A valine on one helix of the target, cytokinin riboside 5'-monophosphate phosphoribohydrolase from Bacteroidales, lay within reach of both helices of a 63-residue minibinder. All structures and binding outcomes described here came from computation, not measurement.

Target sequence: MESIGLFCAASDRLEASYYDLAGAFGRLVGERGLTLVYGGADSGLMESAARGVKNAGGHVVGIVPSVLETRRRVSRYVDEVVPCHDLSDRKAIMVERSDVLVALPGGVGTLDEVFTVMAANSIGYHRKKVVLFALDGFWDGLVAVLQEMDRRGFVNVPLEQYLVVARSWDELQAVLA

Starting binder: SRKPHVTLREYRAARDELDRVEARLRRNSALGGRLSPAEWRELRRADRRINRELHERVRRNAQ

Here is the predicted structure of the unmutated complex.
Amino acid sequence: MESIGLFCAASDRLEASYYDLAGAFGRLVGERGLTLVYGGADSGLMESAARGVKNAGGHVVGIVPSVLETRRRVSRYVDEVVPCHDLSDRKAIMVERSDVLVALPGGVGTLDEVFTVMAANSIGYHRKKVVLFALDGFWDGLVAVLQEMDRRGFVNVPLEQYLVVARSWDELQAVLA
Amino acid sequence: SRKPHVTLREYRAARDELDRVEARLRRNSALGGRLSPAEWRELRRADRRINRELHERVRRNAQ
């Protein structure tokens, strides 16, 4: 394993514990000599994670759309920029460049990214998994919805083919081993 | 093997070029610094050109 994709919230208005989670996640990535692959933004949990990677001596790749569309600043912690054409292209490049993708807490944009990885895996476009990671049960509601869909026959491959749930640092580290 | 990319410096240079185009359009605008529909189209054309050049640089850096 060489690279980790990241999906997470862009908000700067969250409880401090989420930024601490993202920073510690970034530190883990950097300490393990892994590359962070993410959207390159200088805000929210993304910035905390990128800073954590760099503070641990790691490497950061940003997948960045059109210059005009990306009026937001690209993080100073990005070592390499990979330009992409649009948000669909960004997700495809992130999957291509990541050995596994990790979702920290986030909103609808994070869910869009999570479901994109899962759906493409389910039909054979790739074999990469998304890891739902939180310490406070943030993802438990989503997991319950997916399990109910599976119970009712709406999930046509085992959930374990594309989904991993980690609720502790030990569980996350075991997935990244 | 090295994966294709551009440096942060190269990306920021493209941003600066687009910013210069926008600043010129706003200085010359008959709408008090607001962009007309035609001026927005010109800005979008500049953006497409600049991003094409970035993508071309990614390909050259991969060679």
């Amino acid at each position: 394993m060489e690279s980790i994709g990241l999906f997470c919230a862009a908000s700067d208005r969250l409880e401090a514990s989420y930024y601490d989670l993202a920073g510690a996640f970034g530190r883990l990535v950097g300490e393990r000599g892994l590359t962070l692959v993410y959207g390159g933004a200088d805000s929210g949990l993304m910035e905390s994670a990128a800073r954590g990677v760099k503070n641990a001596g790691g490497h950061v790749v940003g997948i960045v759309p059109s210059v005009l569309e990306t009026r937001r600043r690209v993080s100073r912690y990005v070592d390499e920029v990979v330009p992409c054409h649009d948000l669909s292209d960004r997700k495809a490049i992130m999957v291509e460049r990541s050995d596994v993708l990790v979702a920290l807490p986030g909103g609808v944009g994070t869910l869009d990214e999570v479901f994109t990885v899962m759906a493409a895996n389910s039909i054979g476009y790739h074999r990469k998994k998304v890891v739902l990671f939180a310490l406070d049960g943030f993802w438990d509601g989503l997991v319950a919805v997916l399990q109910e869909m599976d119970r009712r026959g709406f999930v046509n491959v085992p959930l374990e083919q594309y989904l991993v749930v980690a609720r502790s640092w030990d569980e996350l580290q075991a997935v990244l081993a | 093997s090295r994966k294709p990319h551009v440096t942060l410096r190269e990306y920021r240079a493209a941003r600066d070029e687009l910013d210069r185009v926008e600043a010129r359009l706003r200085r010359n605008s008959a709408l008090g610094g607001r962009l007309s529909p035609a001026e927005w189209r010109e800005l979008r054309r500049a953006d497409r050109r600049i991003n094409r050049e970035l993508h071309e640089r990614v390909r050259r850096n991969a060679q």

That valine was Val67. Together with its neighbour Leu68, it faced binder residues including Tyr11, Arg15 and Leu18 on the first helix and Asp47 and Asn51 on the second. Nearby, the binder's opening loop formed a backbone hydrogen bond from Val6 to Val81, on a target strand. Each round tested a mutation against the incumbent, the best design up to that point.

The first round, L18F, ranked far better and became the incumbent. Both leucine and phenylalanine lay against target Val67 and Leu68, while binder Arg15 lost its hydrogen bonds to the target backbone and Tyr11 drew away from Val67. The ring may have fitted this hydrophobic patch better in that setting, but the contacts did not explain so large a gain.

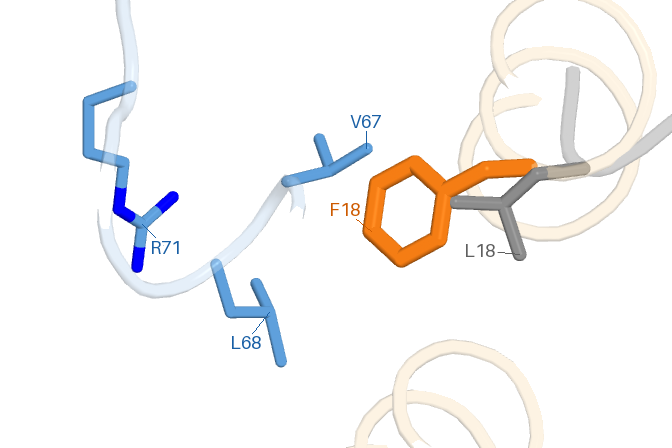
L18F beside target Val67, Leu68 and Arg71, with the old side chain in gray, the new one in orange and the target's residues in blue. The close-ups each come from a single predicted structure, whose polar contacts are dashed; some don't hold up in repeat predictions, and the text doesn't count them.

D47E was predicted to diminish binding sharply and was dropped. From the second helix, Asp47 had hydrogen-bonded to target Ser66 and to the backbone of Val67 and Leu68. The glutamate variant could not be placed reliably. Since the charge was unchanged, the extra methylene may have carried the carboxylate past its partners.

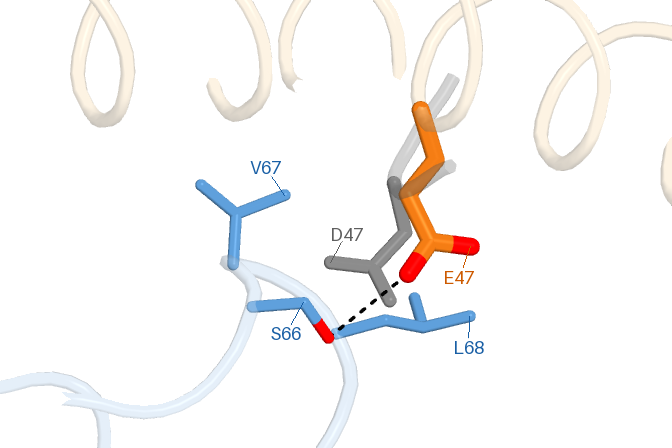
D47E with target Ser66, Val67 and Leu68.

R44M left the ranking about where it was, so the incumbent stayed. Arginine and methionine both reached from the second helix to target Leu68, suggesting that either chain supplied enough nonpolar surface and that the charge mattered little.

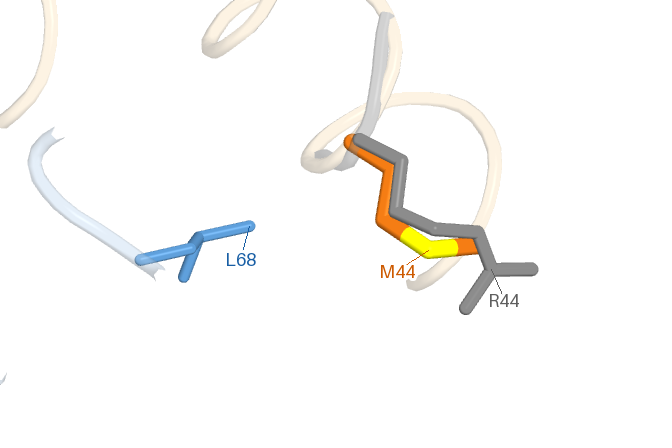
R44M next to target Leu68.

R15A was predicted to boost binding and joined L18F in the incumbent. The arginine had rested on target Val67, whereas alanine only grazed Val67 and Arg71. Binder Tyr11 now met both of those residues and hydrogen-bonded to Thr70, although Arg44 left Leu68 and Asp47 lost its bond to the Val67 backbone. Removing a long, positive side chain near the target's Arg71, Arg72 and Arg73 plausibly eased crowding or repulsion.

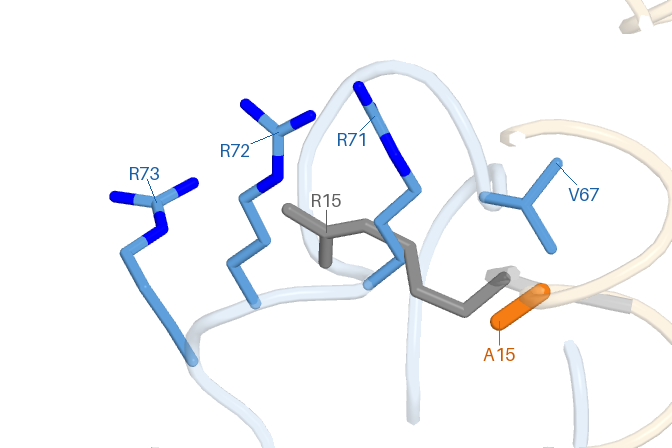
R15A among target Val67, Arg71, Arg72 and Arg73.

With R2Y, in the binder's opening loop, the design ranked worse, and Arg2 was retained. Neither side chain made lasting contact with the target, so the interface offered no explanation.

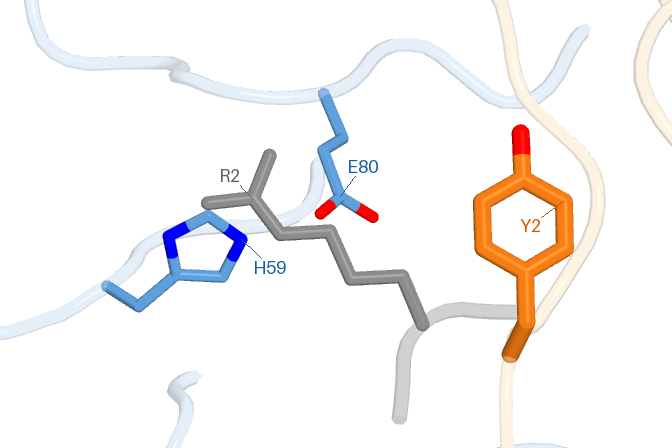
R2Y shown with target His59 and Glu80.

V58A ranked better and was carried forward with L18F and R15A. At this position late in the second helix, alanine touched target Pro83 just as valine had. With the partner unchanged, the benefit may have come from a more comfortable fit, or from alanine's greater preference for a helix compared with beta-branched valine.

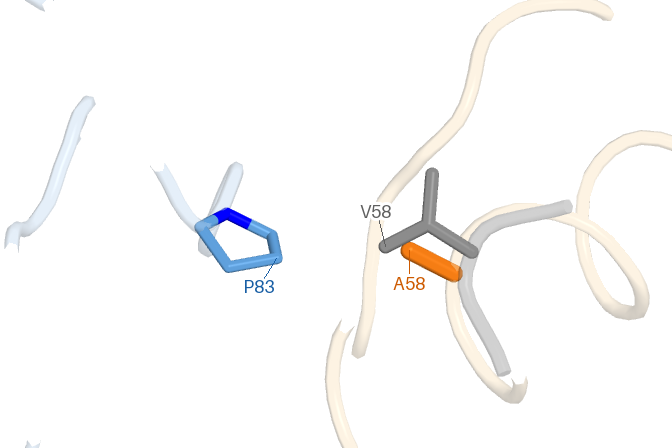
V58A against target Pro83.

Enlarging the same residue with A58L was predicted to diminish binding, so alanine remained. Leucine still met target Pro83, but binder Tyr11 and Phe18 lost their hold on Arg71, while Asp19 picked up Arg72. Leucine also suits helices, so size seemed the likelier problem: bulk here may have shifted the binder enough to disturb the first helix.

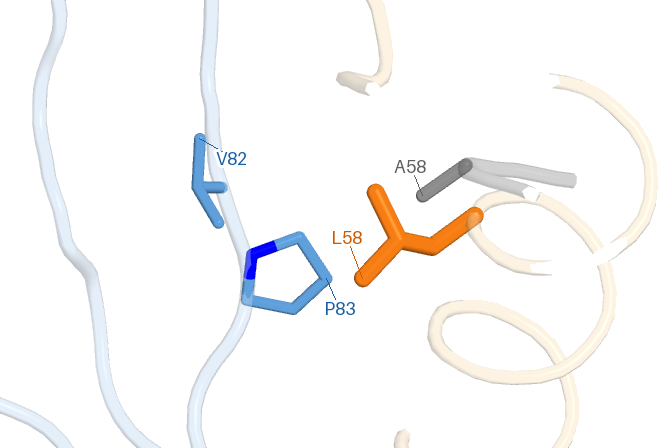
A58L with target Val82 and Pro83.

D47L ranked far worse than the incumbent. Leucine lay against target Val67 and Leu68 but could not make the aspartate's hydrogen bond to the Leu68 backbone. Binder Tyr11 also exchanged its interactions with Thr70 and Arg71 for a bond to the backbone of Pro65. Even beside hydrophobic side chains, a backbone amide needs a polar partner, and covering it without supplying one was probably costly.

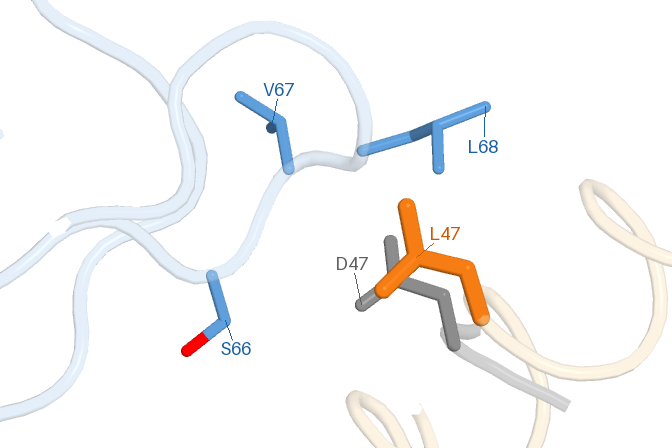
D47L beside target Ser66, Val67 and Leu68.

A steep fall in predicted binding followed Y11L, which was discarded. The tyrosine had spanned target Val64, Val67, Arg71, Val74 and Val81, hydrogen-bonding to Thr70 and the Arg71 backbone. Leucine kept only Val64, Val74 and Val81. Binder Asp19 also lost its salt bridge to Arg71, and Ile50 its contact with Val67. This pocket appeared to reward a broad ring with a polar tip, although the mutation removed both features together and could not separate them.

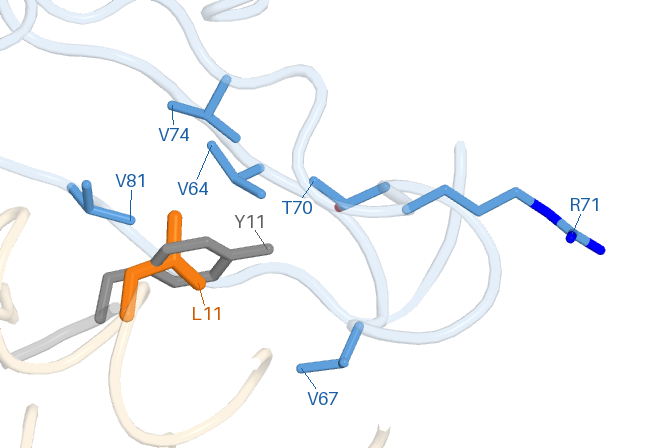
Y11L amid target Val64, Val67, Thr70, Arg71, Val74 and Val81.

L54Y, on the second helix, ranked far worse and was set aside. Leu54 had only brushed target Val67 and Pro83, whereas tyrosine pressed against Val81 and Pro83. Binder Asp47 regained a bond to the Val67 backbone, but Tyr11 lost Val67 and Arg71. What looked like spare room may have been too tight for a ring, so that new local contact came at Tyr11's expense.

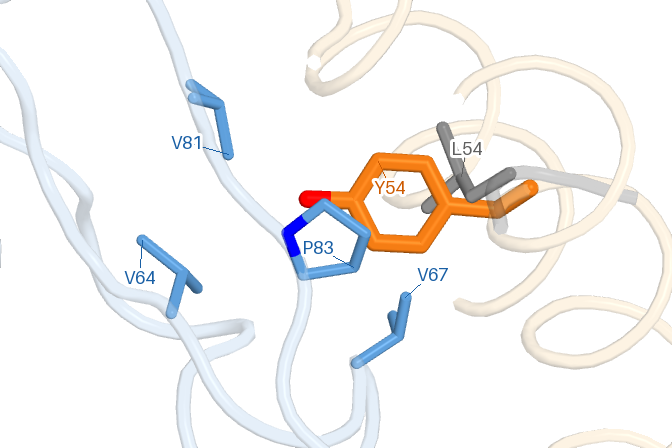
L54Y with target Val64, Val67, Val81 and Pro83.

Predicted binding hardly moved with L43E, and the incumbent stood. Both side chains merely skimmed target Leu68 from the second helix. Elsewhere, binder Tyr11 gained a bond to the Thr70 backbone and Ile50 slipped off Val67. Tolerance of both a hydrocarbon and a charge suggested a largely exposed position at the rim.

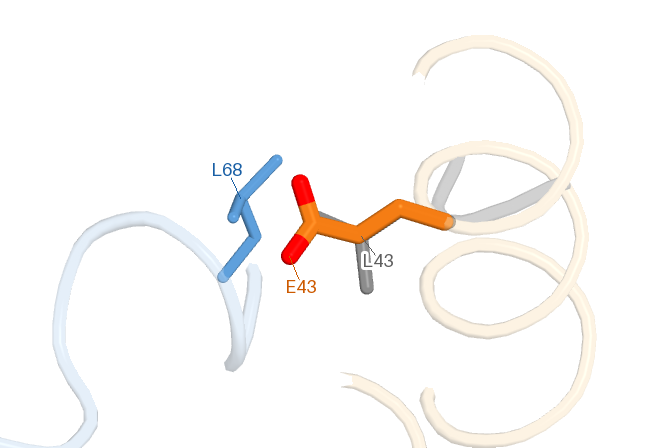
L43E near target Leu68.

D47T was predicted to diminish binding greatly and was not kept. Threonine still touched target Leu68 but made no hydrogen bond to its backbone. Binder Tyr11 lost its bond to Arg71, and Ile50 left Val67. Being small and polar was evidently not enough, perhaps because a hydroxyl lacked the reach and charge of the carboxylate.

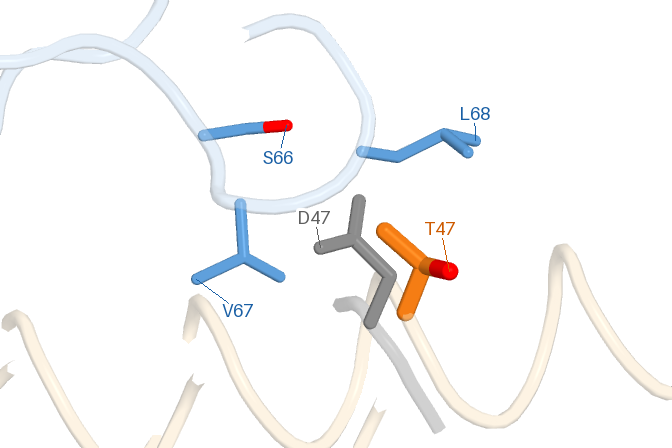
D47T alongside target Ser66, Val67 and Leu68.

The L54F variant ranked far worse, leaving Leu54 in place. Like tyrosine, phenylalanine replaced a glancing contact with firmer ones on target Val81 and Pro83, and again binder Tyr11 lost Arg71. Because this ring had no hydroxyl, aromatic bulk was the likely fault in both rounds.

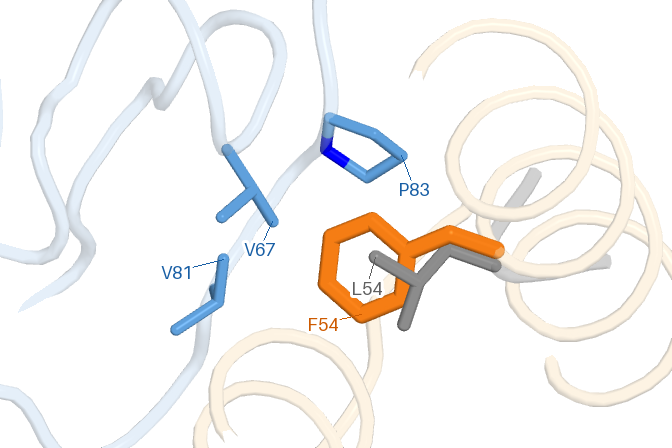
L54F with target Val67, Val81 and Pro83.

D47Y also ranked far worse and was rejected. Tyrosine covered target Ser66, Val67 and Leu68 and even hydrogen-bonded to Ser66, yet the bond to the Leu68 backbone was gone, as was binder Tyr11's bond to Arg71. Wider contact and a different polar partner apparently could not replace the aspartate's geometry.

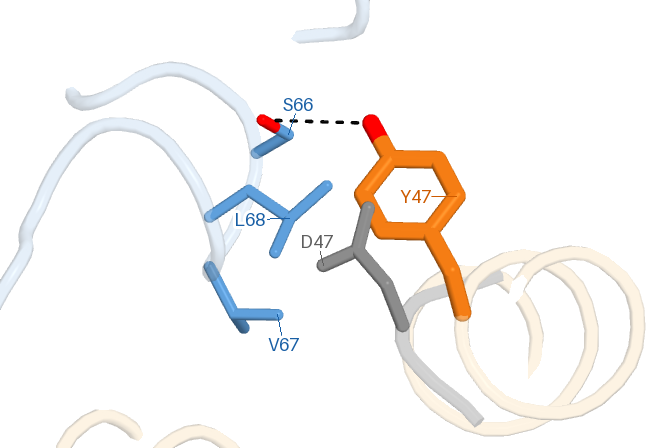
D47Y next to target Ser66, Val67 and Leu68.

R12K made no appreciable difference to the ranking and was not adopted. On the first helix, Arg12 had lain at the fringe of target Val74, Ser75 and Arg76, and lysine found no consistent partner. Those light contacts seemed dispensable.

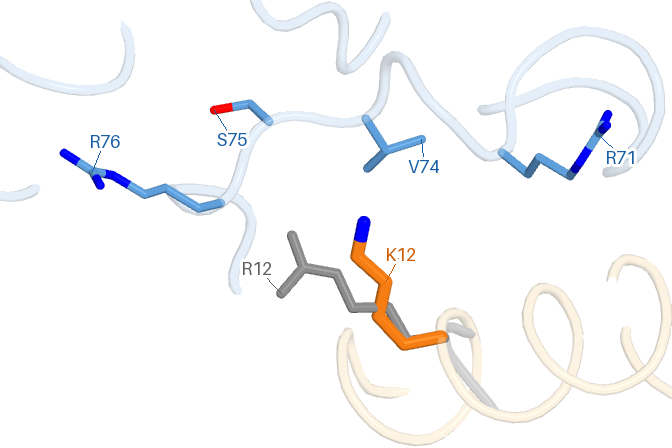
R12K shown with target Arg71, Val74, Ser75 and Arg76.

A15E ranked about level with the incumbent, which kept its alanine. Where alanine had grazed target Arg71, glutamate formed a salt bridge with Arg73 and a hydrogen bond to the Val74 backbone. Binder Asp16 paired with Arg73 too, but Arg12 came close to that like charge, and Tyr11 lost Val67 and its bonds to Thr70 and Arg71. The gains and losses may have cancelled.

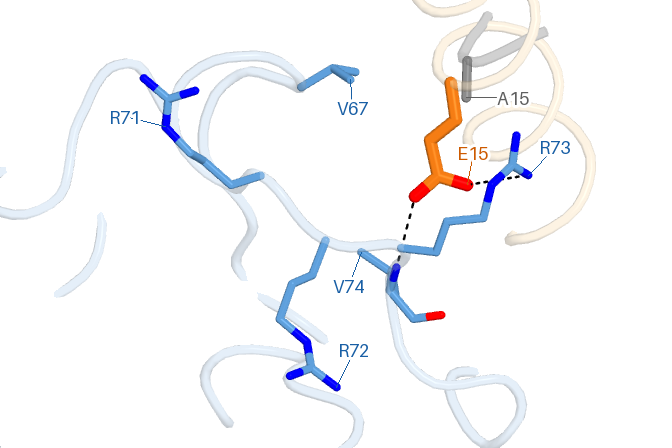
A15E among target Val67, Arg71, Arg72, Arg73 and Val74.

F18A left predicted binding essentially unchanged, and Phe18 stayed. The ring had covered target Val67, Leu68 and Arg71, while alanine scarcely reached Val67 and Arg71. Binder Leu43 settled onto Leu68 and Arg2 formed a salt bridge with Glu80, possibly compensating. The large benefit of L18F therefore could not simply be credited to bulk. It may have depended on the surrounding sequence, which had since acquired R15A and V58A.

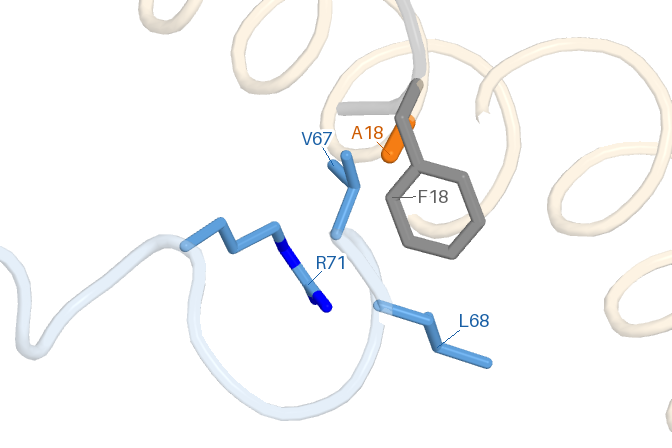
F18A beside target Val67, Leu68 and Arg71.

The best design overall was L18F+R15A+V58A, which ranked far better than the start and had a confidently predicted interface.

Final binder: SRKPHVTLREYRAAADEFDRVEARLRRNSALGGRLSPAEWRELRRADRRINRELHERARRNAQ

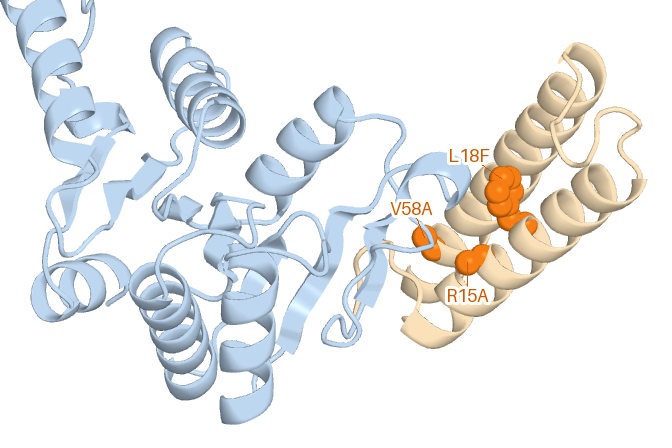
The whole final complex, with the target in pale blue, the binder in pale orange and the side chains of L18F+R15A+V58A as orange spheres.

The predictions favored a binder built around Tyr11 and Asp47: a tyrosine lying among the target's valines while bonding to Thr70 and Arg71, and an aspartate meeting the backbone of Leu68. Supporting contacts, never tested by mutation, came from binder Val6 along target Val81, Ile50 and Asn51 at Val67, His55 over Pro83 to His85, and the acidic Asp19 and Glu22 opposite Arg71 and Arg72.

Around that core, the models preferred a small residue at binder position 58 and alanine or glutamate over arginine at 15. Phenylalanine outranked leucine at 18, although alanine later served about as well, and positions 12, 43 and 44 tolerated the substitutions tried. The changes to avoid, on these predictions, were replacing Asp47 even with glutamate, trading Tyr11 for leucine, putting an aromatic ring at 54, adding bulk at 58 and, for unclear reasons, exchanging Arg2 for tyrosine.